# Nanobody substitutions against an Oxalobacteraceae transcriptional regulator

The target is a transcriptional regulator from Oxalobacteraceae, possibly just one domain of it. Its site combines helical residues, including L23, L24 and E59 through T62, with a loop containing G63, G64 and A65.

Target sequence: MYSYKFDFKLPRMETSIEKACRLLGGQTELADKVGVTPQAVQQWVARKSAPAERCLAIEDATGGAVSRFDLRPDIYGQPA

Starting nanobody (VHH): EVQLVESGGGLVQAGGSLRLSCVASGIDLSLSNNAWYRQPPGNERDWVATIGDKLLLYADSVKGRFTVSRDNAKNTLYLQMNSLEPEDTATYYCWDTKSRIWGQGTLVTVSS

The predicted pose of the binder on its target:
């Protein structure tokens, strides 16, 4: 039986929004902390992207574990 | 004035321990979530751990080895680092979510 250690795609499957959900205990928990519906969070997860106007609230909710730079590098770039 | 000051960094052998401190002034850490980040030489700043009233989170790479805590009476955030490995070598930064400010950093070097 060959080793299965070469599946490089597994470590990269969790998006930043999925990480935020996992750390807080689910989509409903993130939604509650941000002040949106669970359906909105579900859409963010499906699109693999949070809206720009929600990034700071998600950063606050996770205490920096998932930052605005993680969520929208296209807008915020790299941290200074 | 608002300031975060890290201390406790230094040179330590692999397998060793260090305790970092971050003393805040001008803000009350207990009213916020506080975090430790680290920046390995030549790399991006990475999140390490977060503590708040109802929040205690660790990066997967440090779980079981590092413990974040805070002493609200001293307005101080701590990071206990055990079982240190060379990949833990970095400048460690304290961060306050509410004020969004950083400390100056404290260097930790873990030798093999």
């Amino acid at each position: 039986m060959y080793s299965y250690k070469f599946d490089f795609k597994l470590p990269r499957m969790e998006t930043s929004i999925e990480k935020a959900c996992r750390l807080l205990g689910g989509q409903t928990e993130l939604a509650d902390k941000v002040g949106v519906t669970p359906q909105a969070v579900q859409q963010w997860v499906a699109r693999k992207s949070a809206p720009a106007e929600r990034c700071l609230a998600i950063e606050d909710a996770t205490g920096g574990a998932v930052s605005r730079f993680d969520l929208r590098p296209d807008i915020y770039g790299q941290p200074a | 004035e608002v300031q975060l000051v890290e201390s406790g960094g230094g040179l330590v052998q692999a397998g060793g321990s260090l305790r970092l401190s971050c003393v805040a002034s001008g803000i009350d850490l207990s009213l916020s979530n506080n975090a430790w980040y680290r920046q390995p030489p030549g790399n991006e700043r990475d999140w390490v751990a977060t503590i708040g009233d109802k929040l205690l989170l660790y990066a997967d790479s440090v779980k079981g080895r590092f413990t974040v805590s805070r002493d609200n009476a001293k307005n101080t955030l701590y990071l206990q680092m055990n079982s240190l490995e060379p990949e833990d070598t970095a400048t460690y930064y304290c961060w306050d979510t509410k004020s969004r400010i950083w400390g100056q950093g404290t260097l930790v070097t873990v030798s093999s």

All structures and outcomes here are computed by a predictive model, and nothing is measured in a lab. Numbering is sequential along each chain rather than by an antibody scheme.

Initially, binder N33, Y37 and T50 hydrogen-bond to the backbone of target D60, G64 and G63, respectively. Binder W47 and L57 rest against target L23, and binder W95 against target E59 and G64. Binder R100 forms salt bridges with target E59 and D60.

Each round modifies the running best, beginning with this design. Residues belong to the binder unless marked as the target's.

## Round 1

Evaluate the effect of L29->I on predicted affinity for the target.

Prediction: Affinity decreases sharply. L29, in CDR1, has no stable target contact, yet with isoleucine the model cannot place the binder confidently. The contacts do not explain this, and the starting design remains the running best.

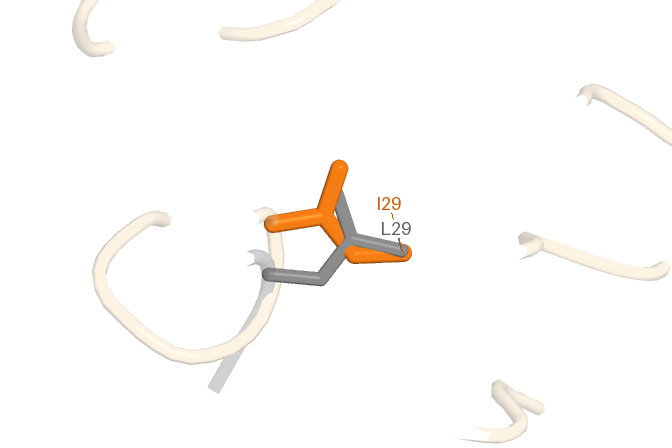
L29->I has no target residue near enough to draw; close-ups show old side chains in gray, new ones in orange and target residues in blue. Here and below, any dashes link polar atoms that lie close in one sampled model; the text counts only contacts that most of the models share.

## Round 2

Is the N33->K variant expected to be a weaker or stronger partner?

Prediction: Stronger, it appears. In CDR1, lysine retains asparagine's hydrogen bond to the target D60 backbone and its packing against target G63, while also reaching target A61. L55 gains contact with target L24. A longer, positively charged side chain may suit this acidic helix end, although no new salt bridge appears. K33 is carried forward.

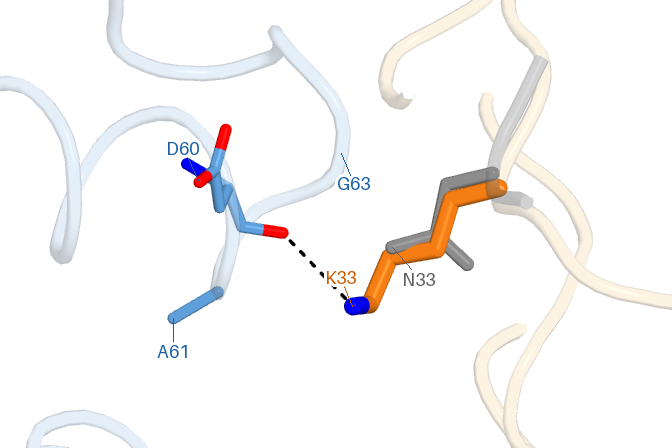
N33->K with target D60, A61 and G63.

## Round 3

Is L57->I + T97->I a neutral change for modelled binding?

Prediction: No, it is highly detrimental. In CDR2, I57 meets target L23 just as leucine does. In CDR3, I97 keeps threonine's contact with target D60 and adds target G63, while K33 loses target A61. These modest shifts do not account for so large a drop, and neither substitution can be singled out. Both are discarded.

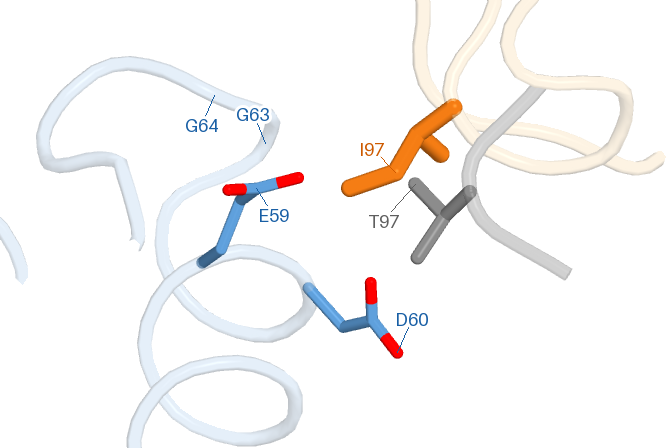
T97->I with target E59, D60, G63 and G64.

## Round 4

Summarise the computed binding consequence of L29->I + T97->S.

Prediction: Enhanced binding. Position 29 still has no stable contact. Serine, a methyl group smaller than threonine, only grazes target D60, and W95 gains contact with target G63. Meanwhile K33 loses target A61, and L55 eases away from target L24.

The smaller residue may let W95 settle against the target loop, but neither substitution is isolated here. Both enter the running best, so L29->I, unfavorable in round 1, is tolerated alongside K33 and S97.

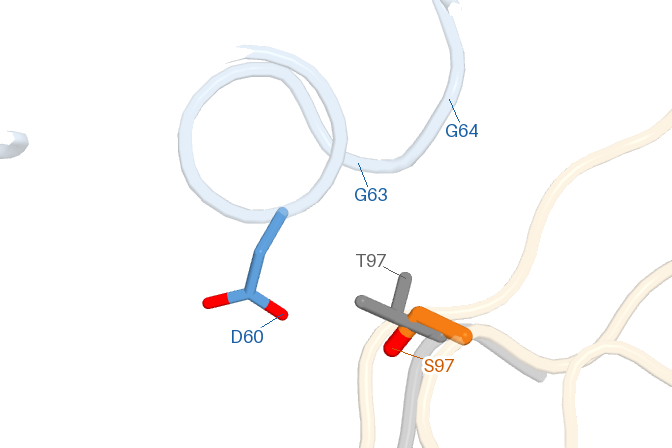
T97->S with target D60, G63 and G64.

## Round 5

By your best estimate, does L55->R strengthen, weaken or preserve predicted binding?

Prediction: It weakens binding greatly. L55, in CDR2, lightly brushes target L24, A61, T62 and G63. Arginine packs against target L24 but brings its positive charge near the target's own K33. Repulsion may contribute, as may the loss of leucine's compact, nonpolar shape. L55 stays.

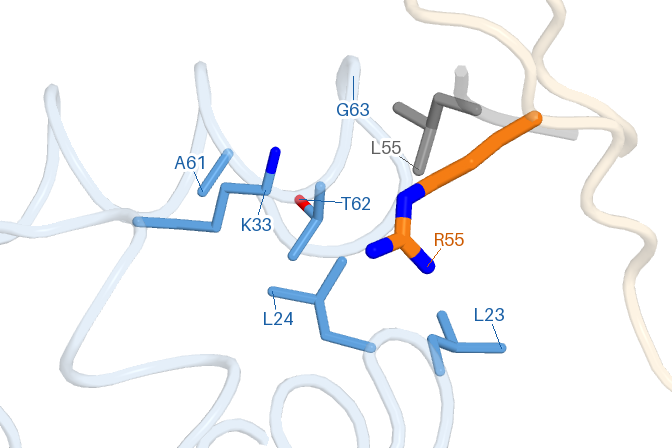
L55->R with target L23, L24, K33, A61, T62 and G63.

## Round 6

Would you tell me whether L55->A + Y58->H is expected to bind more tightly or more loosely than the running best?

Prediction: Far more loosely, with no reliable docking arrangement. Alanine removes most of the side chain that skims target L24 and its neighbors. Y58, also in CDR2, has no stable target contact to lose. Lost nonpolar coverage is plausible, but histidine could also contribute. Neither is kept.

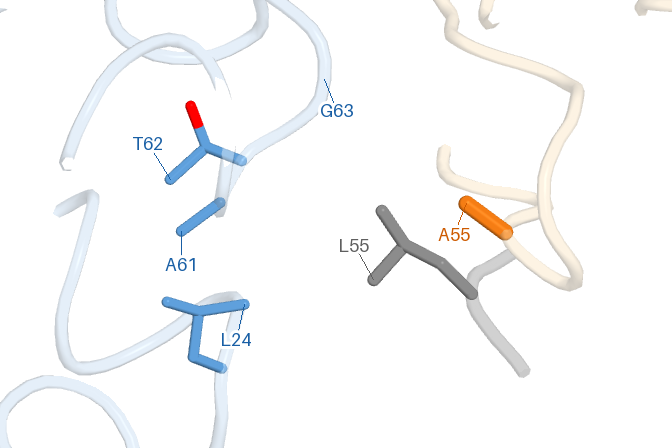
L55->A with target L24, A61, T62 and G63.

## Round 7

Evaluate the effect of K33->S + S97->L on modelled affinity.

Prediction: Affinity falls steeply. S33 loses the hydrogen bond to the target D60 backbone and only grazes target G63. L97 presses against target D60 more than serine does, but W95 loses target G63. Short reach at 33, extra bulk at 97, or both could be responsible. The running best is unchanged.

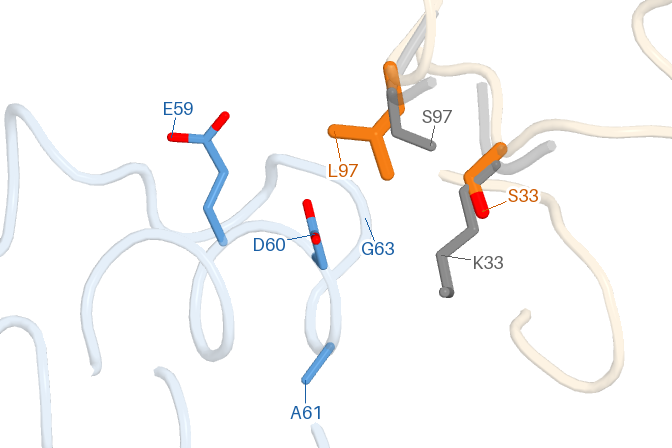
K33->S + S97->L with target E59, D60, A61 and G63.

## Round 8

Does K33->R make a weaker or stronger predicted partner?

Prediction: Much weaker, it appears. The charge is conserved, but the model no longer settles on a complex. Arginine's broad, flat tip may fit poorly where lysine bonds to the target D60 backbone beside target G63. Positive charge alone seems insufficient, and K33 stays.

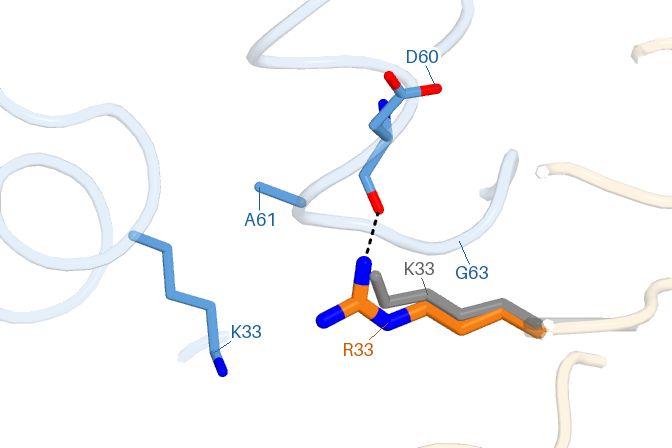
K33->R with target K33, D60, A61 and G63.

## Round 9

Is L57->E neutral as far as computed binding goes?

Prediction: No, it is severely detrimental, leaving the binder's placement uncertain. L57 makes a hydrophobic contact with target L23. Glutamate would put a charge against that leucine, probably giving up favorable interactions with water for little return. L57 is retained.

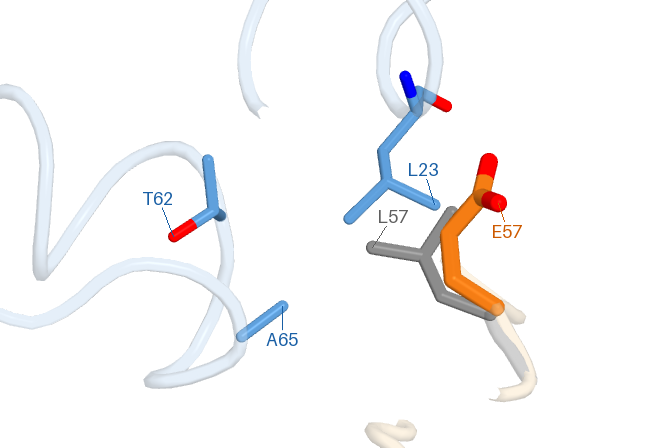
L57->E, overlaid on the earlier design's pose, with target L23, T62 and A65.

## Round 10

Summarise the predicted consequence of T50->R + R100->Y for binding.

Prediction: Greatly reduced binding, without a dependable pose. T50, in CDR2, packs against target G63 and hydrogen-bonds to its backbone, where a long arginine may not fit. In CDR3, tyrosine cannot reproduce R100's salt bridge to target E59. Either loss could matter, and both substitutions are dropped.

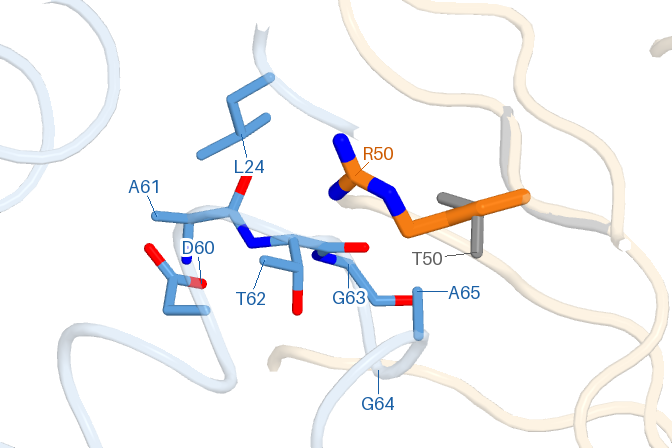
T50->R, overlaid on the earlier design's pose, with target L24 and D60 through A65.

## Round 11

Would you expect T50->R + L57->E to strengthen, weaken or preserve binding?

Prediction: It weakens binding drastically, and no convincing complex emerges. The pair replaces the residues facing target G63 and L23 with charged ones. L57->E is already damaging alone, so this shows only that R50 does not rescue it. The running best stands.

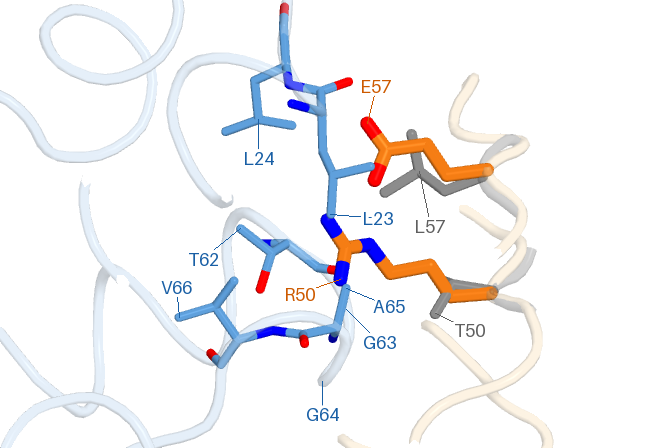
T50->R + L57->E, overlaid on the earlier design's pose, with target L23, L24 and T62 through V66.

## Round 12

Is A35->L predicted to bind more tightly or more loosely than the running best?

Prediction: Much more loosely, with no trustworthy placement. A35, in CDR1, makes only glancing contact with target G63. Leucine adds three carbons and probably crowds the loop that neighboring binder residues hold by its backbone. A light contact need not mean spare room, and A35 stays.

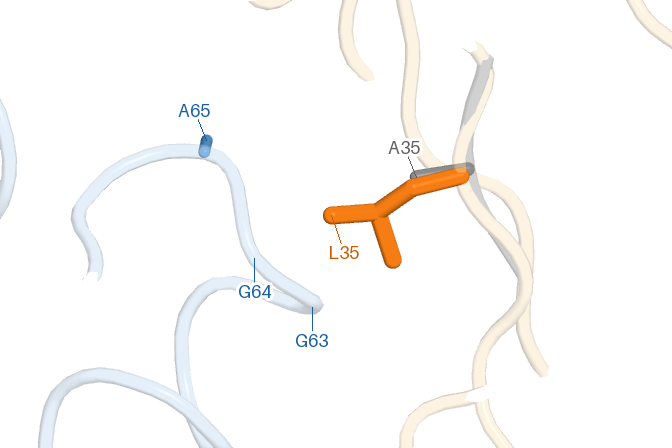
A35->L, overlaid on the earlier design's pose, with target G63, G64 and A65.

## Round 13

Evaluate how L55->G affects computed affinity.

Prediction: Affinity decreases heavily, and the docking becomes uncertain. Glycine removes the side chain near target L24, A61, T62 and G63 and makes the backbone more flexible. Together with round 5, this suggests that leucine matters more than its light contacts imply, perhaps also by shaping CDR2. L55 remains.

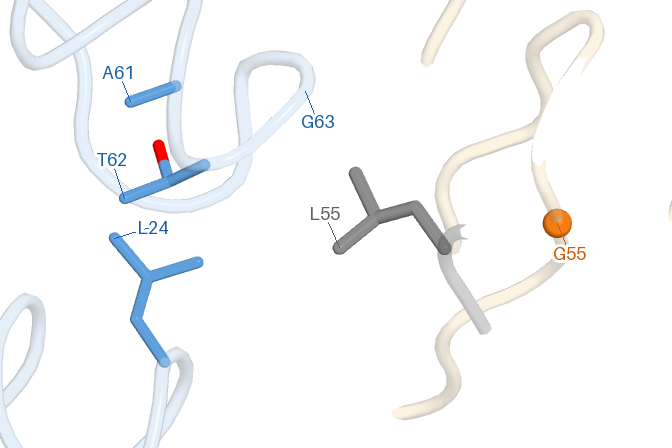
L55->G with target L24, A61, T62 and G63.

## Round 14

Is T50->V + Y58->Q a weaker or stronger partner in the model?

Prediction: Far weaker, it appears, and without a settled pose. Valine resembles threonine in shape but lacks the hydroxyl that can hydrogen-bond to the target G63 backbone. That is a plausible cause, though replacing Y58, which has no stable target contact, could act indirectly. Neither is adopted.

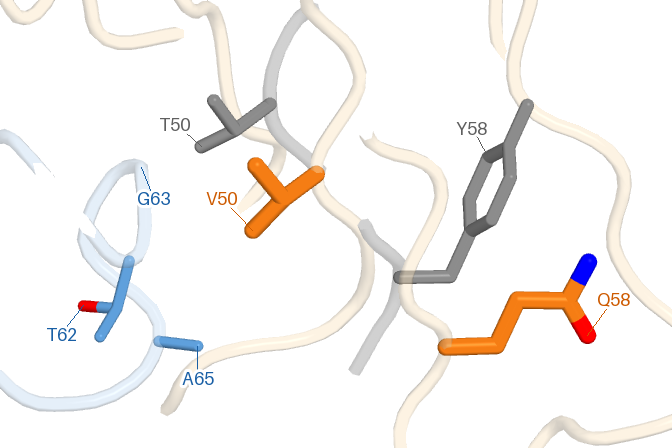
T50->V + Y58->Q with target T62, G63 and A65.

## Round 15

Is L55->Q + S97->F expected to be neutral for binding?

Prediction: No, it is very detrimental, and the model finds no reliable arrangement. Glutamine puts a polar amide near target L24, while phenylalanine puts a large ring where serine just reaches target D60. Either could disturb the fit. Both are set aside.

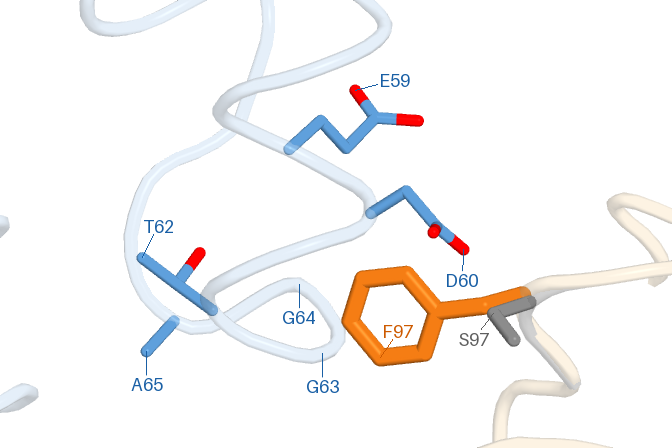
S97->F, overlaid on the earlier design's pose, with target E59, D60 and T62 through A65.

## Round 16

Summarise what L57->Y + S97->P does to modelled binding.

Prediction: Strongly reduced binding, with the binder's position unresolved. Tyrosine is bulkier than the leucine lying against target L23. Proline removes a backbone NH and constrains CDR3 near target D60. Their effects cannot be separated, and the running best holds.

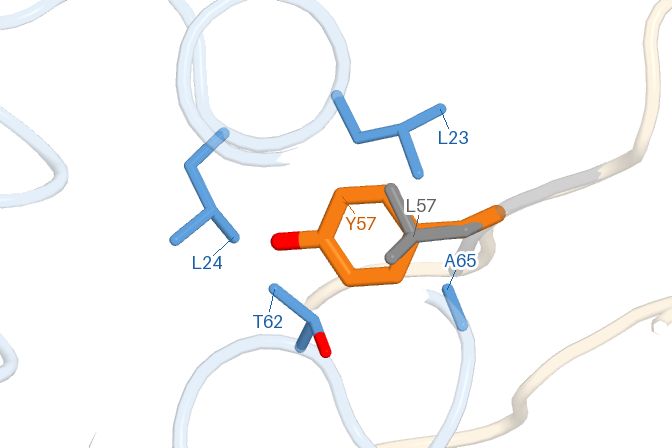
L57->Y, overlaid on the earlier design's pose, with target L23, L24, T62 and A65.

## Round 17

What is your best estimate for T50->Y + R100->N: is predicted binding strengthened, weakened or preserved?

Prediction: Greatly weakened, with no credible pose. Tyrosine has a hydroxyl, but probably holds it too far out to replace threonine's bond to target G63. Neutral asparagine also forfeits the salt bridge to target E59. Either may be responsible, and neither is carried forward.

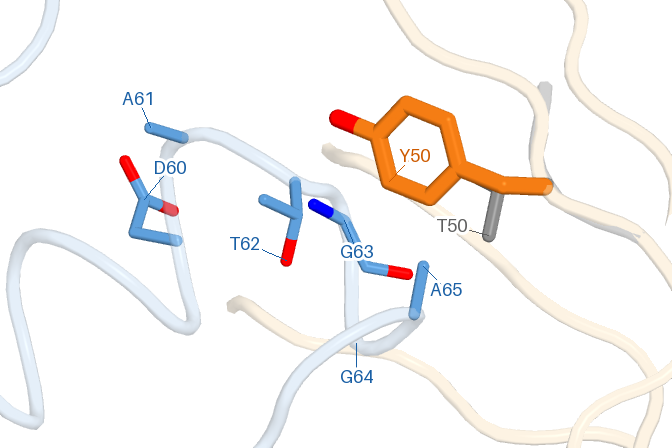
T50->Y, overlaid on the earlier design's pose, with target D60 through A65.

## Round 18

Could you say whether T50->I + L57->I is computed to bind more tightly or more loosely than the running best?

Prediction: Far more loosely, without a well-defined complex. I50 has no hydroxyl for the target G63 backbone. I57 can reach target L23, as round 3 shows, but it is never tested alone, so the cause remains ambiguous. T50 and L57 stay.

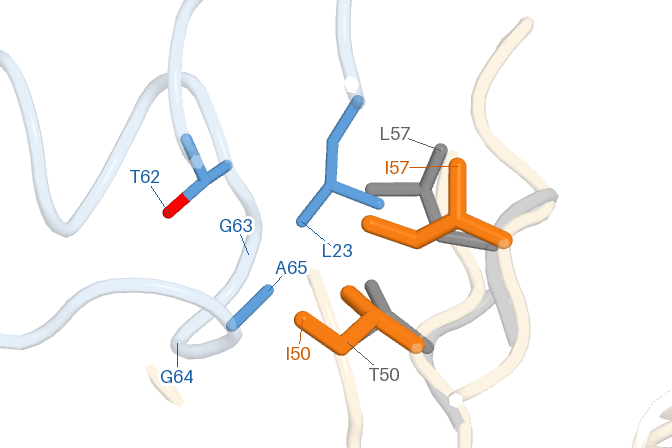
T50->I + L57->I, overlaid on the earlier design's pose, with target L23 and T62 through A65.

## Round 19

Evaluate the effect of R100->H on expected affinity.

Prediction: Affinity decreases, though not drastically. Histidine exchanges the salt bridge to target E59 for a hydrogen bond and removes the like-charge pairing with target R68. The salt bridge seems worth more than that repulsion costs, so R100 is kept.

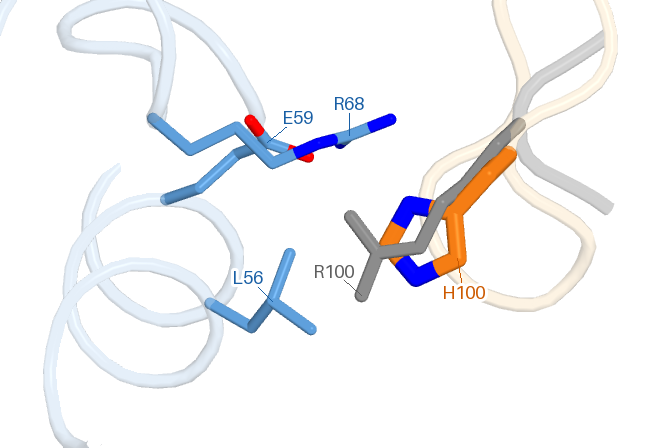
R100->H with target L56, E59 and R68.

## The resulting design

The overall best comes from round 4 and carries L29->I + N33->K + T97->S. Its predicted binding is far better than the starting design's, though the modelled interface is only moderately confident.

Final sequence: EVQLVESGGGLVQAGGSLRLSCVASGIDISLSKNAWYRQPPGNERDWVATIGDKLLLYADSVKGRFTVSRDNAKNTLYLQMNSLEPEDTATYYCWDSKSRIWGQGTLVTVSS

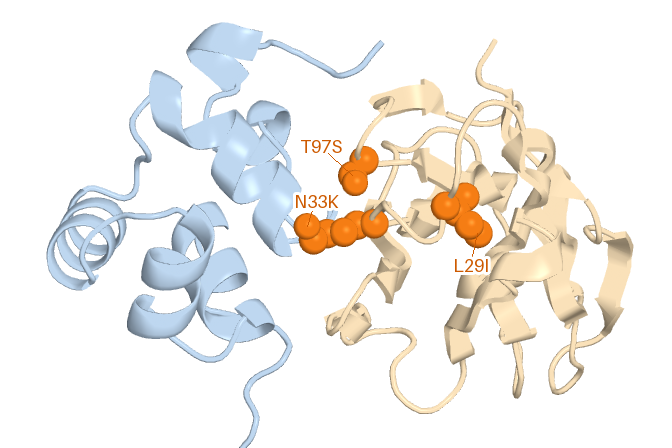
The whole final complex, with the target pale blue, the binder pale orange and side chains that differ from the start as orange spheres.

## What this target wants from a binder

The predictions favor a close fit around the exposed backbone of target D60, G63 and G64, which receive hydrogen bonds from K33, T50 and Y37, respectively. Lysine is preferred to asparagine or arginine at 33. A small hydroxyl-bearing residue appears to suit 50, although every replacement there comes with a second substitution. Alanine at 35 and serine at 97 seem to leave room for this approach, with the evidence at 97 also coming only from pairs.

Around this center, the predictions favor nonpolar packing: L57 against target L23, and L55 lightly covering target L24. W47 lies against target K19, L23 and A65, and W95 against target E59, G63 and G64. Salt bridges join R100 to target E59, and the binder's framework D60 to target R22. The roles of Y37, W47, binder D60 and W95 rest on structure alone, since none is varied.

The predictions argue against extra bulk beside the target's glycine loop, negative charge facing target L23, arginine or glycine at 55, and giving up the positive charge opposite target E59. They also favor judging substitutions in context, since even position 29, with no stable contact, responds differently depending on the rest of the binder.